The target was a nuclear transport factor 2 family protein from Bacillaceae.

Target sequence: MKVSNVSNLVRQYFTAYETKNKKTLDVLLSENFQFNSPVDDHINKKAYLQRCWPSSKHIQAYDIQNLLADGNEAVIRYECWLKSGTSYRNMEYFKIVGDKIEEIDVYFGYDLRKEFFSSAEGGNDG

Starting nanobody, numbered sequentially along the chain: QVQLQESGGGLVQAGGSLRLSCAGSGRTRLIIANAWFRQAPGKEREFVSSINTITGRTVYRDSVKGRFTIARDNAANAVYLQMNSLKPEDTAVYYCAAETIMYYPIYWGQGTQVTVSS

The two are predicted to dock like this:
């Protein structure tokens, strides 16, 4: 698989999140898909779509800073901007098998300097 | 998918004390900060106190500093607000809140009434 094809699949994954396109995401993910993060470790495609995908409704946009691919693997560094106006930075590993995403590993860029609850001013969003 | 439930509210005379509790359930490992807010009738909800679940750093509204103490029991997924030297102006519905590693949305409990009589 060409490096450009791997990068294109990874970009499509983030575009699916930005556009809230669950069907496209489902097509991009392998039926053997495994997702790993500090919170949800070794979960399959069904669990991922149930537990993780719902966060997509809060995402405004991704600012991809680096996407580095080699063979069937890629690493992406990005800033995610939320509809609330705040952001976070992550790195993610991707493994591609065939034309599908087989594995994602997430590494959280936790920022201890961030002020919490800034979006709660003046009301209850519940 | 985080659920929060407050308890410990009630009626107390000025100068008295109450301890509020907030139990968390669901995907609580996502929580990186907890807070207490309060809302008096006809007023906007206001920040009272927060705690960072990783560092333990606390923040307090100026008007409650020295009187209120926020604490978290990470093993129990519980947050507490010890309220001492209560004043009539502390009368409000108190809400527990949680912010996750994604920083949005904020999860809210349903609230518990605190009433301080003079």
């Amino acid at each position: 698989m060409k490096v450009s094809n791997v990068s294109n699949l990874v970009r499509q994954y983030f575009t699916a999140y930005e556009t809230k396109n669950k069907k496209t995401l489902d097509v991009l993910l392998s039926e053997n898909f495994q997702f790993n993060s500090p919170v949800d470790d070794h979960i399959n495609k069904k669990a991922y779509l149930q537990r993780c995908w719902p966060s997509s409704k809060h995402i405004q946009a991704y600012d991809i800073q680096n996407l580095l691919a080699d063979g069937n693997e890629a690493v992406i560094r990005y800033e995610c901007w939320l509809k609330s106006g705040t952001s976070y930075r992550n790195m993610e590993y991707f493994k591609i098998v065939g034309d599908k995403i087989e594995e994602i590993d997430v590494y959280f860029g936790y920022d201890l300097r961030k002020e919490f609850f800034s979006s709660a001013e003046g009301g209850n969003d519940g | 998918q985080v659920q929060l439930q407050e308890s410990g509210g009630g009626l107390v005379q000025a100068g008295g004390s109450l301890r509020l509790s907030c139990a968390g359930s669901g995907r609580t490992r996502l929580i990186i900060a907890n807070a207490w807010f309060r809302q008096a009738p006809g007023k906007e909800r206001e920040f009272v106190s927060s705690i960072n679940t990783i560092t333990g750093r606390t923040v307090y509204r100026d008007s409650v500093k020295g009187r209120f103490t926020i604490a978290r029991d990470n093993a129990a997924n519980a947050v507490y607000l010890q309220m001492n030297s209560l004043k009539p102006e502390d009368t409000a519905v108190y809400y527990c809140a949680a912010e996750t590693i994604m920083y949005y949305p904020i999860y809210w409990g349903q609230g518990t009434q605190v009433t301080v009589s003079s």

All structures and binding outcomes described here were computed rather than measured.

## Mutant 1: N34H, Y103K, Y104E

In the binder's CDR3 loop, Tyr103 lay against target Tyr88, Lys114 and Phe116, and Tyr104 against target His58 and Ser84. Asn34 in CDR1 only grazed target Phe117. In simulations of the complex, the triple mutant was predicted to bind less favorably than the starting design, which remained the running best. The mutant could not be placed reliably on the target. Losing both aromatic rings may have mattered, but no mutation was isolated.

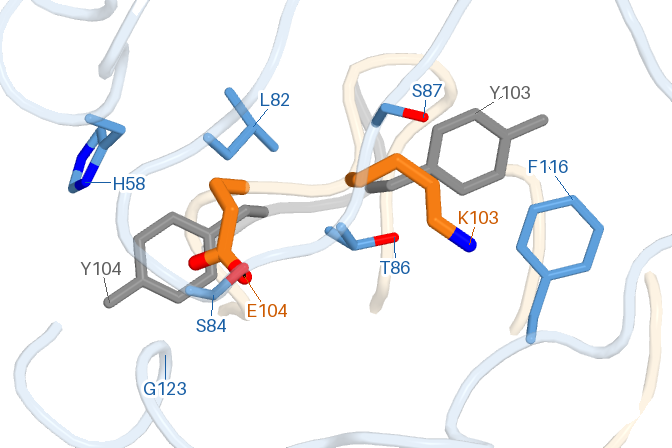
Y103K and Y104E, with old side chains gray, new ones orange and target residues, including His58, Ser84 and Phe116, blue. The close-ups each come from a single predicted structure, whose polar contacts are dashed; only those that persist from model to model count as bonds in the text.

## Mutant 2: E99H

Glu99 in CDR3 rested on target Phe116 and Phe117 and hydrogen-bonded to the backbone of Phe117. With E99H, predicted binding appeared diminished, and the mutation was dropped. No dependable pose emerged. The rigid histidine ring probably could not reproduce the reach and hydrogen-bond geometry of glutamate.

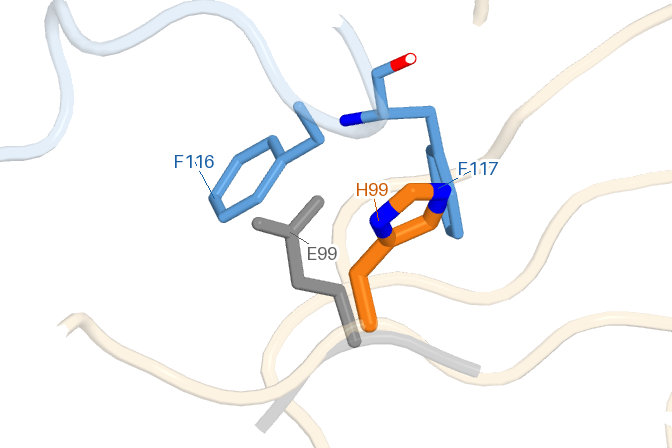
E99H laid onto the earlier pose, beside target Phe116 and Phe117.

## Mutant 3: R29V, N34M

In CDR1, Arg29 leaned on target Val39, while Asn34 brushed target Phe117. Carrying both mutations, the nanobody was predicted to bind about as well as the running best, and neither was kept. Val29 and Met34 made much the same contacts as their predecessors, although the pose shifted and binder Tyr104 left target Ser84. Contact with the nonpolar Val39 apparently did not require arginine.

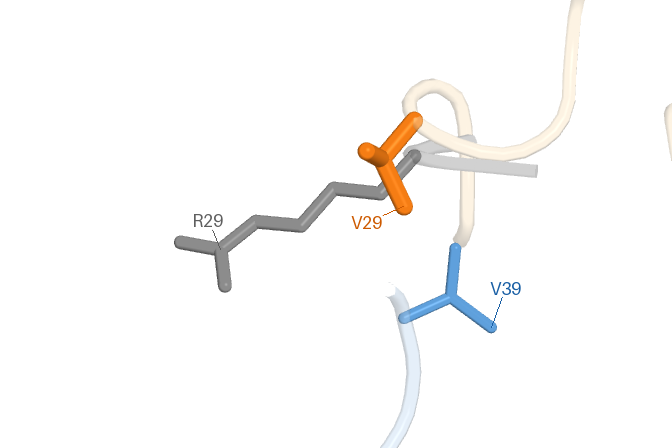
R29V beside target Val39.

## Mutant 4: I32E, E99W, Y103H

Ile32 in CDR1 touched target Tyr110 and Phe116. Binder Glu99 held the backbone of target Phe117, and binder Tyr103 met target Tyr88, Lys114 and Phe116. The mutant was computed to bind less favorably than the running best and was discarded. Its placement was uncertain. A carboxylate among aromatic rings, or a bulky indole in place of Glu99, could each have been costly.

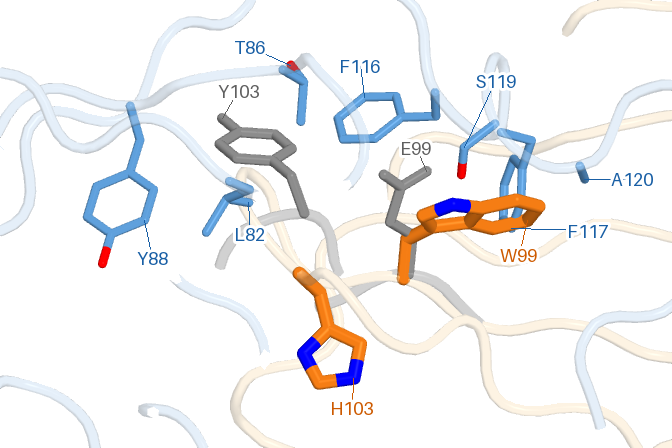
Y103H and E99W laid onto the earlier pose, near target Tyr88, Phe116 and Phe117.

## Mutant 5: L30Y, A98P, Y103E

Leu30 in CDR1 touched target Val39. In CDR3, Ala98 scarcely reached target Phe117, and Tyr103 lay on target Tyr88, Lys114 and Phe116. With these mutations, computed binding appeared essentially unaffected, and the running best stood.

The nanobody adopted a different pose. Its Tyr30 contacted target Pro38, Val39, Phe108, Leu112 and Arg113, with hydrogen bonds to the Pro38 and Leu112 backbones. Pro98 grazed target Phe116, and Glu103 had no stable partner. Gains in CDR1 may have offset losses in CDR3.

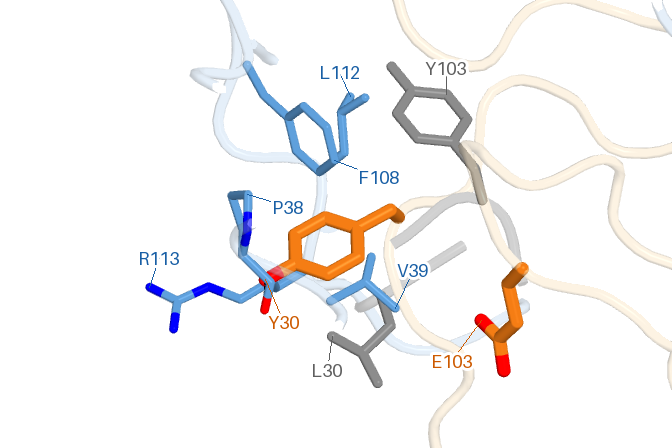
L30Y and Y103E, with the old binder laid onto the new pose and target Pro38, Val39 and Leu112 shown.

## Mutant 6: N52P, M102Q

Asn52 in CDR2 hydrogen-bonded to target Tyr110, and Met102 in CDR3 rested on target Tyr88. Carrying N52P and M102Q, the nanobody was predicted to be a stronger binder and became the running best.

Pro52 now lay against target Phe116. Gln102 retained target Tyr88, reached Phe108 and hydrogen-bonded to Asn90, while binder Glu99 gained a salt bridge with target Lys114. Glutamine plausibly suited these strand residues because it has roughly the length of methionine but a polar tip, although its contribution was not separated from the proline's.

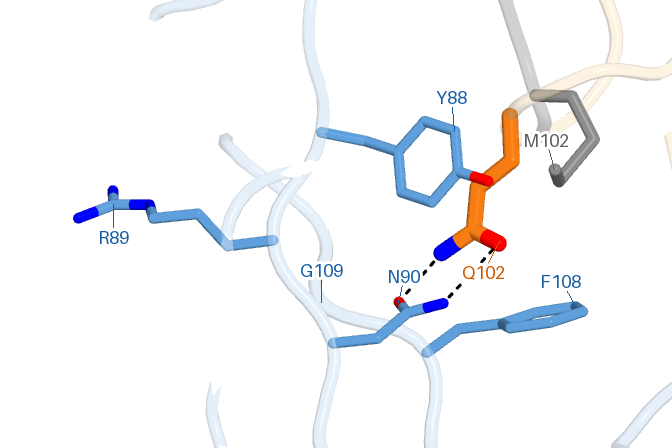
M102Q among target Tyr88, Asn90 and Phe108.

## Mutant 7: I54V, A97I

Ile54 in CDR2 contacted target Tyr110 and Leu112, and Ala97 in CDR3 sat against target Phe117. In simulations, this mutant was predicted to bind less favorably than the running best and was set aside. It gave no trustworthy pose. Valine may have shortened one hydrophobic contact, or the branched isoleucine may have crowded Phe117.

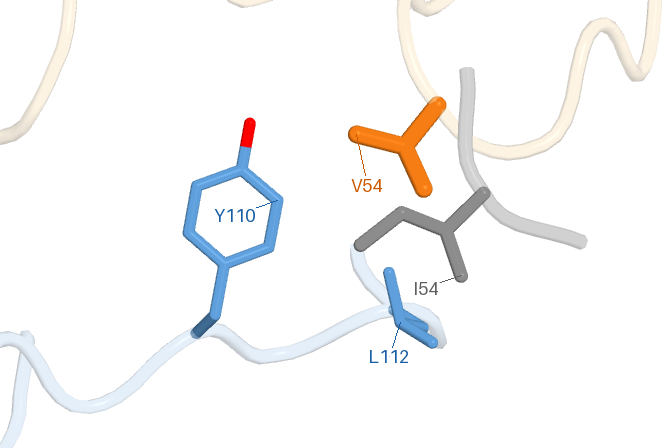
I54V beside target Tyr110 and Leu112.

## Mutant 8: S50N, Y103R, Y104M

Ser50 in CDR2 touched target Phe117. Binder Tyr103 by now lay on target Ser55 and Tyr88, and binder Tyr104 only skimmed target Asp40. Predicted binding appeared about unchanged by the mutations, and none was retained.

In a shifted pose, Asn50 still touched Phe117, and Met104 took over Ser55 and Tyr88. Arg103 met target Thr86 and Lys114, bringing positive charges together. Binder Gln102 gained a hydrogen bond to Tyr88, while binder Ile32 and Thr55 lost target Tyr110 and Leu112, respectively. These changes seemed to cancel.

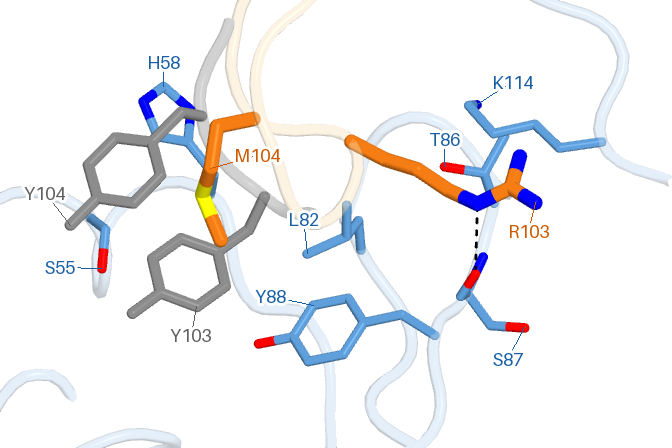
Y103R and Y104M near target Ser55, Tyr88 and Lys114, with the old binder laid onto the new pose.

## Mutant 9: P105E

Pro105 in CDR3 had no persistent target contact in the running best. Carrying P105E, the nanobody was predicted to bind more strongly, and the mutation was carried forward.

Glu105 lay against His58, on a target helix, and hydrogen-bonded to it. Binder Tyr103 also reached His58, and binder Tyr104 gained contact with target Thr86 and a hydrogen bond to the Ser87 backbone. The benefit probably came from giving the imidazole a polar partner, and perhaps from freeing the loop of proline's backbone constraint.

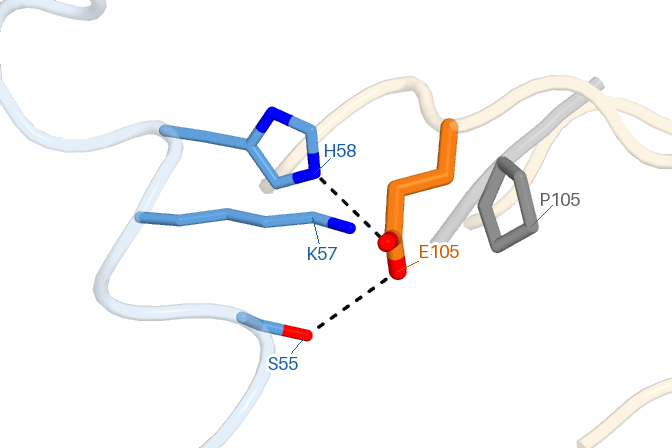
P105E beside target Ser55, Lys57 and His58.

## Mutant 10: E99Y, E105H, I106W

In CDR3, Glu99 engaged target Lys114, Phe116 and Phe117, Glu105 bonded to target His58, and Ile106 touched target Phe117 and Ala120. The mutant was predicted to bind far less favorably than the running best and was rejected. No reliable complex was obtained. Removing both carboxylates probably cost polar interactions, and the added rings may have crowded Phe117.

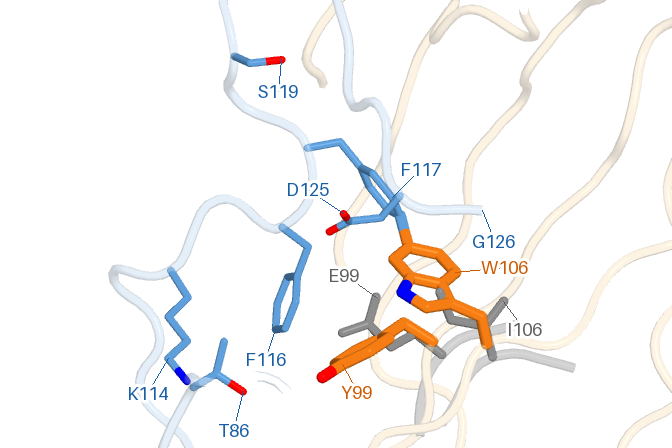
E99Y and I106W near target Lys114, Phe116 and Phe117.

## Mutant 11: V59S, I101Y

Val59 in CDR2 made marginal contact with target Asp125, and Ile101 in CDR3 rested on target Phe108 and Tyr110. With V59S and I101Y, modelled binding appeared much the same, so the running best was unchanged.

Ser59 found no lasting partner. Tyr101 kept the old contacts, added target Tyr88 and Gly109, and hydrogen-bonded to target Asn90 and the Arg89 and Gly109 backbones. These richer contacts did not explain the neutral result.

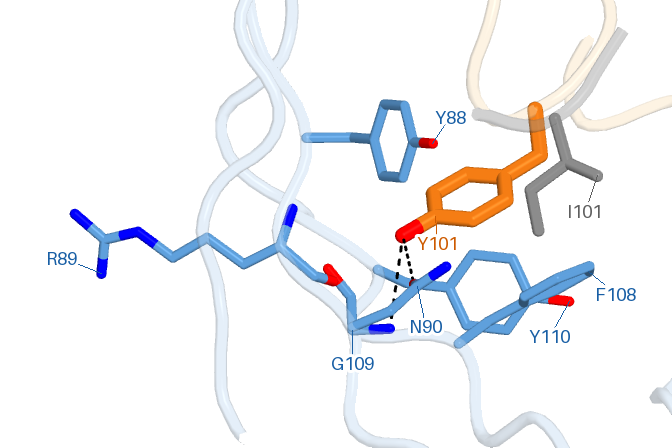
I101Y among target Tyr88, Asn90, Phe108 and Tyr110.

## Mutant 12: R29N, I32R, Y107F

In CDR1, Arg29 touched target Val39, and Ile32 touched target Tyr110 and Phe116. Tyr107 in CDR3 had no consistent contact. Carrying all three mutations, the nanobody was computed to be a stronger binder and became the running best.

Asn29 stayed against Val39 and added a hydrogen bond to its backbone. Arg32 retained only Phe116, Phe107 remained unengaged, and binder Glu99 lost its salt bridge with target Lys114. The short amide's new bond was a plausible source of the gain, but the contacts accounted for it only partly.

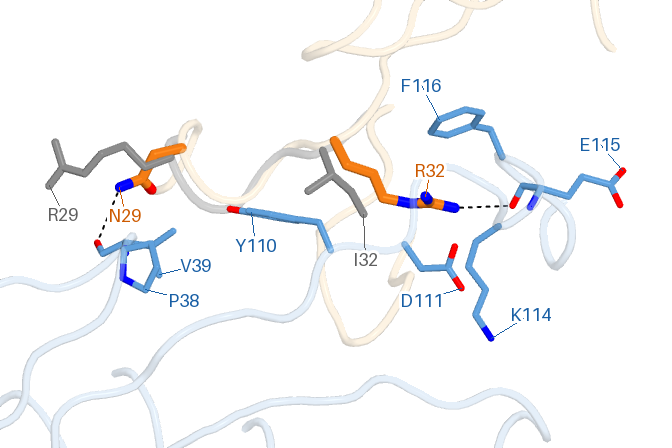
I32R and R29N near target Val39, Tyr110 and Phe116.

## Mutant 13: A97F, Q102I, Y104F

In CDR3, Ala97 touched target Phe117, and Gln102 bonded to target Asn90. Tyr104 lay on target Leu82, Thr86 and Lys114 and bonded to the Ser87 backbone. In simulations, the mutant was predicted to bind far less favorably than the running best and was dropped.

Ile102 and Phe104 still packed against the target, but both hydrogen bonds were gone. Phe97 touched Phe117, yet the pose shifted: binder Ala35 and Ile106 lost that ring, and binder Phe37 lost target Ala120. Lost polar groups and added bulk may both have contributed.

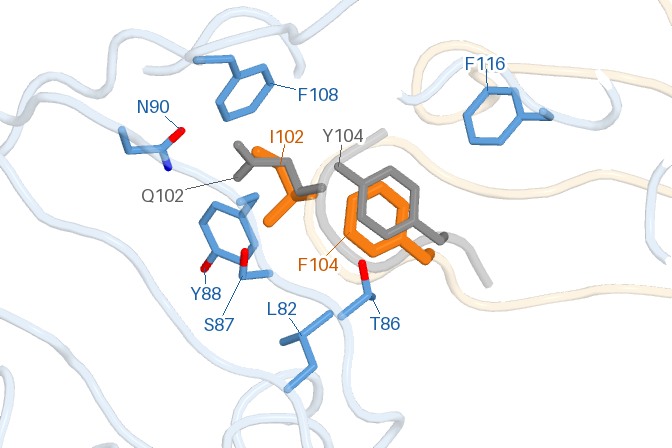
Y104F and Q102I near target Ser87, Tyr88 and Asn90.

## Mutant 14: P52V, E99Q

Binder Pro52 and Glu99 both touched target Phe116, and Glu99 also lay on Phe117 and bonded to its backbone. With P52V and E99Q, predicted binding appeared diminished, and neither was kept.

Val52 retained Phe116. Gln99 preserved the backbone bond but lost Phe116, and the binder's framework residues Phe37 and Trp108 left target Ala120. The charge at position 99 may have mattered beyond the hydrogen bond, although the valine could also have been responsible.

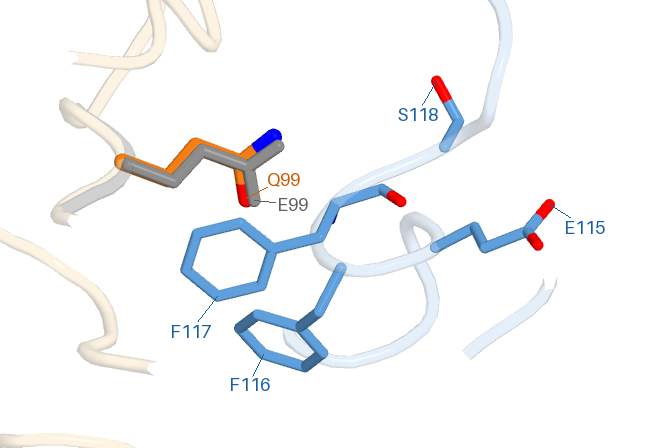
E99Q beside target Phe116 and Phe117.

## Mutant 15: R27Q, Y103F

Arg27 in CDR1 formed a salt bridge with target Asp40. Binder Tyr103 sat among target Ser55, His58, Ile59, Leu82 and Tyr88, hydrogen-bonding to the last. Carrying both mutations, the nanobody was predicted to be a weaker binder, and the running best stood.

Gln27 hardly reached Asp40, Phe103 lost Ile59 and the hydrogen bond, and binder Asn29 lost its bond to target Val39. Since Tyr103 had been replaced without net cost in other poses, the missing salt bridge was a reasonable suspect, though the hydroxyl may have counted here too.

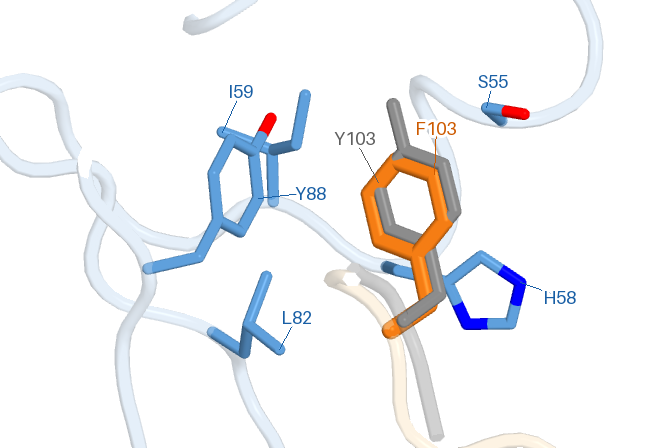
Y103F among target Ser55, His58, Ile59, Leu82 and Tyr88.

## Mutant 16: R32N, A35V, I101F

In CDR1, Arg32 touched target Phe116 and Ala35 touched target Phe117, while Ile101 in CDR3 lay on target Phe108 and Tyr110. The mutant was computed to bind far less favorably than the running best and was discarded.

Asn32 only grazed Tyr110 and Phe116. Val35 and Phe101 kept their partners, but binder Asn29, Ala33 and Phe37 lost their packing against target Val39, Phe117 and Ala120, respectively. Asparagine may have covered Phe116 poorly, and valine may have kept Phe117 from seating fully.

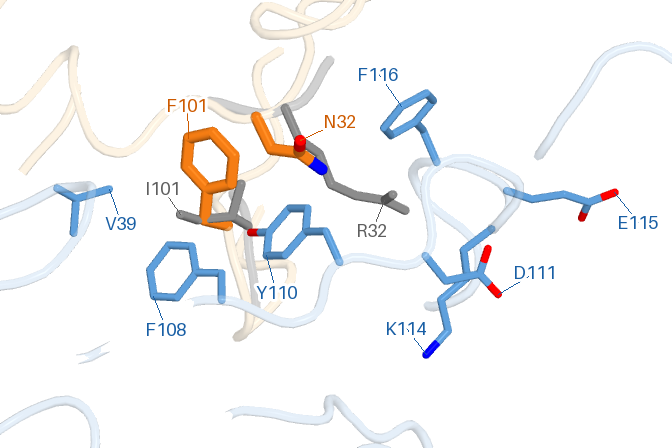
I101F and R32N near target Phe108, Tyr110 and Phe116.

## The resulting design

The best design overall was mutant 12, which carried R29N, I32R, N52P, M102Q, P105E and Y107F. It was predicted to bind far better than the starting nanobody, and its interface was modelled with moderate confidence.

Final sequence: QVQLQESGGGLVQAGGSLRLSCAGSGRTNLIRANAWFRQAPGKEREFVSSIPTITGRTVYRDSVKGRFTIARDNAANAVYLQMNSLKPEDTAVYYCAAETIQYYEIFWGQGTQVTVSS

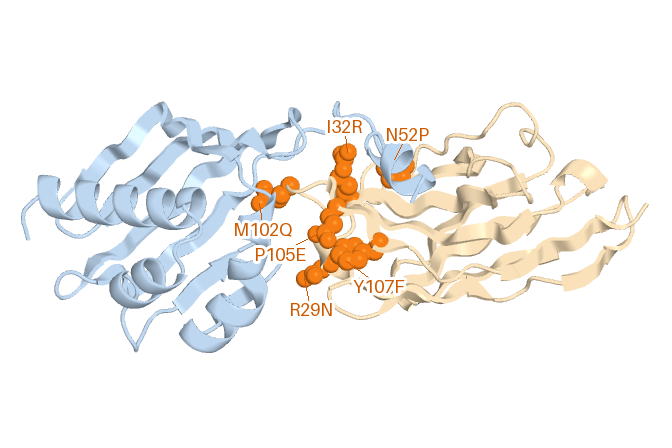
The whole final complex, with the target pale blue, the binder pale orange and side chains that differ from the start as orange spheres.

## What the predictions favored

The predictions favored a close fit around target Phe116, Phe117 and Ala120. The binder supplied small residues at Ala33, Ala35, Ser50 and Ala97, with further packing from Arg32, Phe37, Pro52, Ile106 and Trp108. Glutamate was preferred at position 99, where it bonded to the target backbone.

Elsewhere, the favored design paired packing with well-placed polar groups: binder Gln102 with target Asn90, Glu105 with target His58, Asn29 with the backbone of target Val39, and Arg27 with target Asp40. Binder Ile101 covered target Phe108 and Tyr110, while binder Tyr103 and Tyr104 offered both aromatic surface and hydrogen bonds. Only P105E was shown to improve the prediction on its own.

The predictions argued against replacing binder Glu99, enlarging Ala35 or Ala97, or stripping away these polar partners, although most of that evidence came from combined mutations. Extra contacts from tyrosine at binder position 30 or 101 brought no net predicted gain in the mutants that carried them.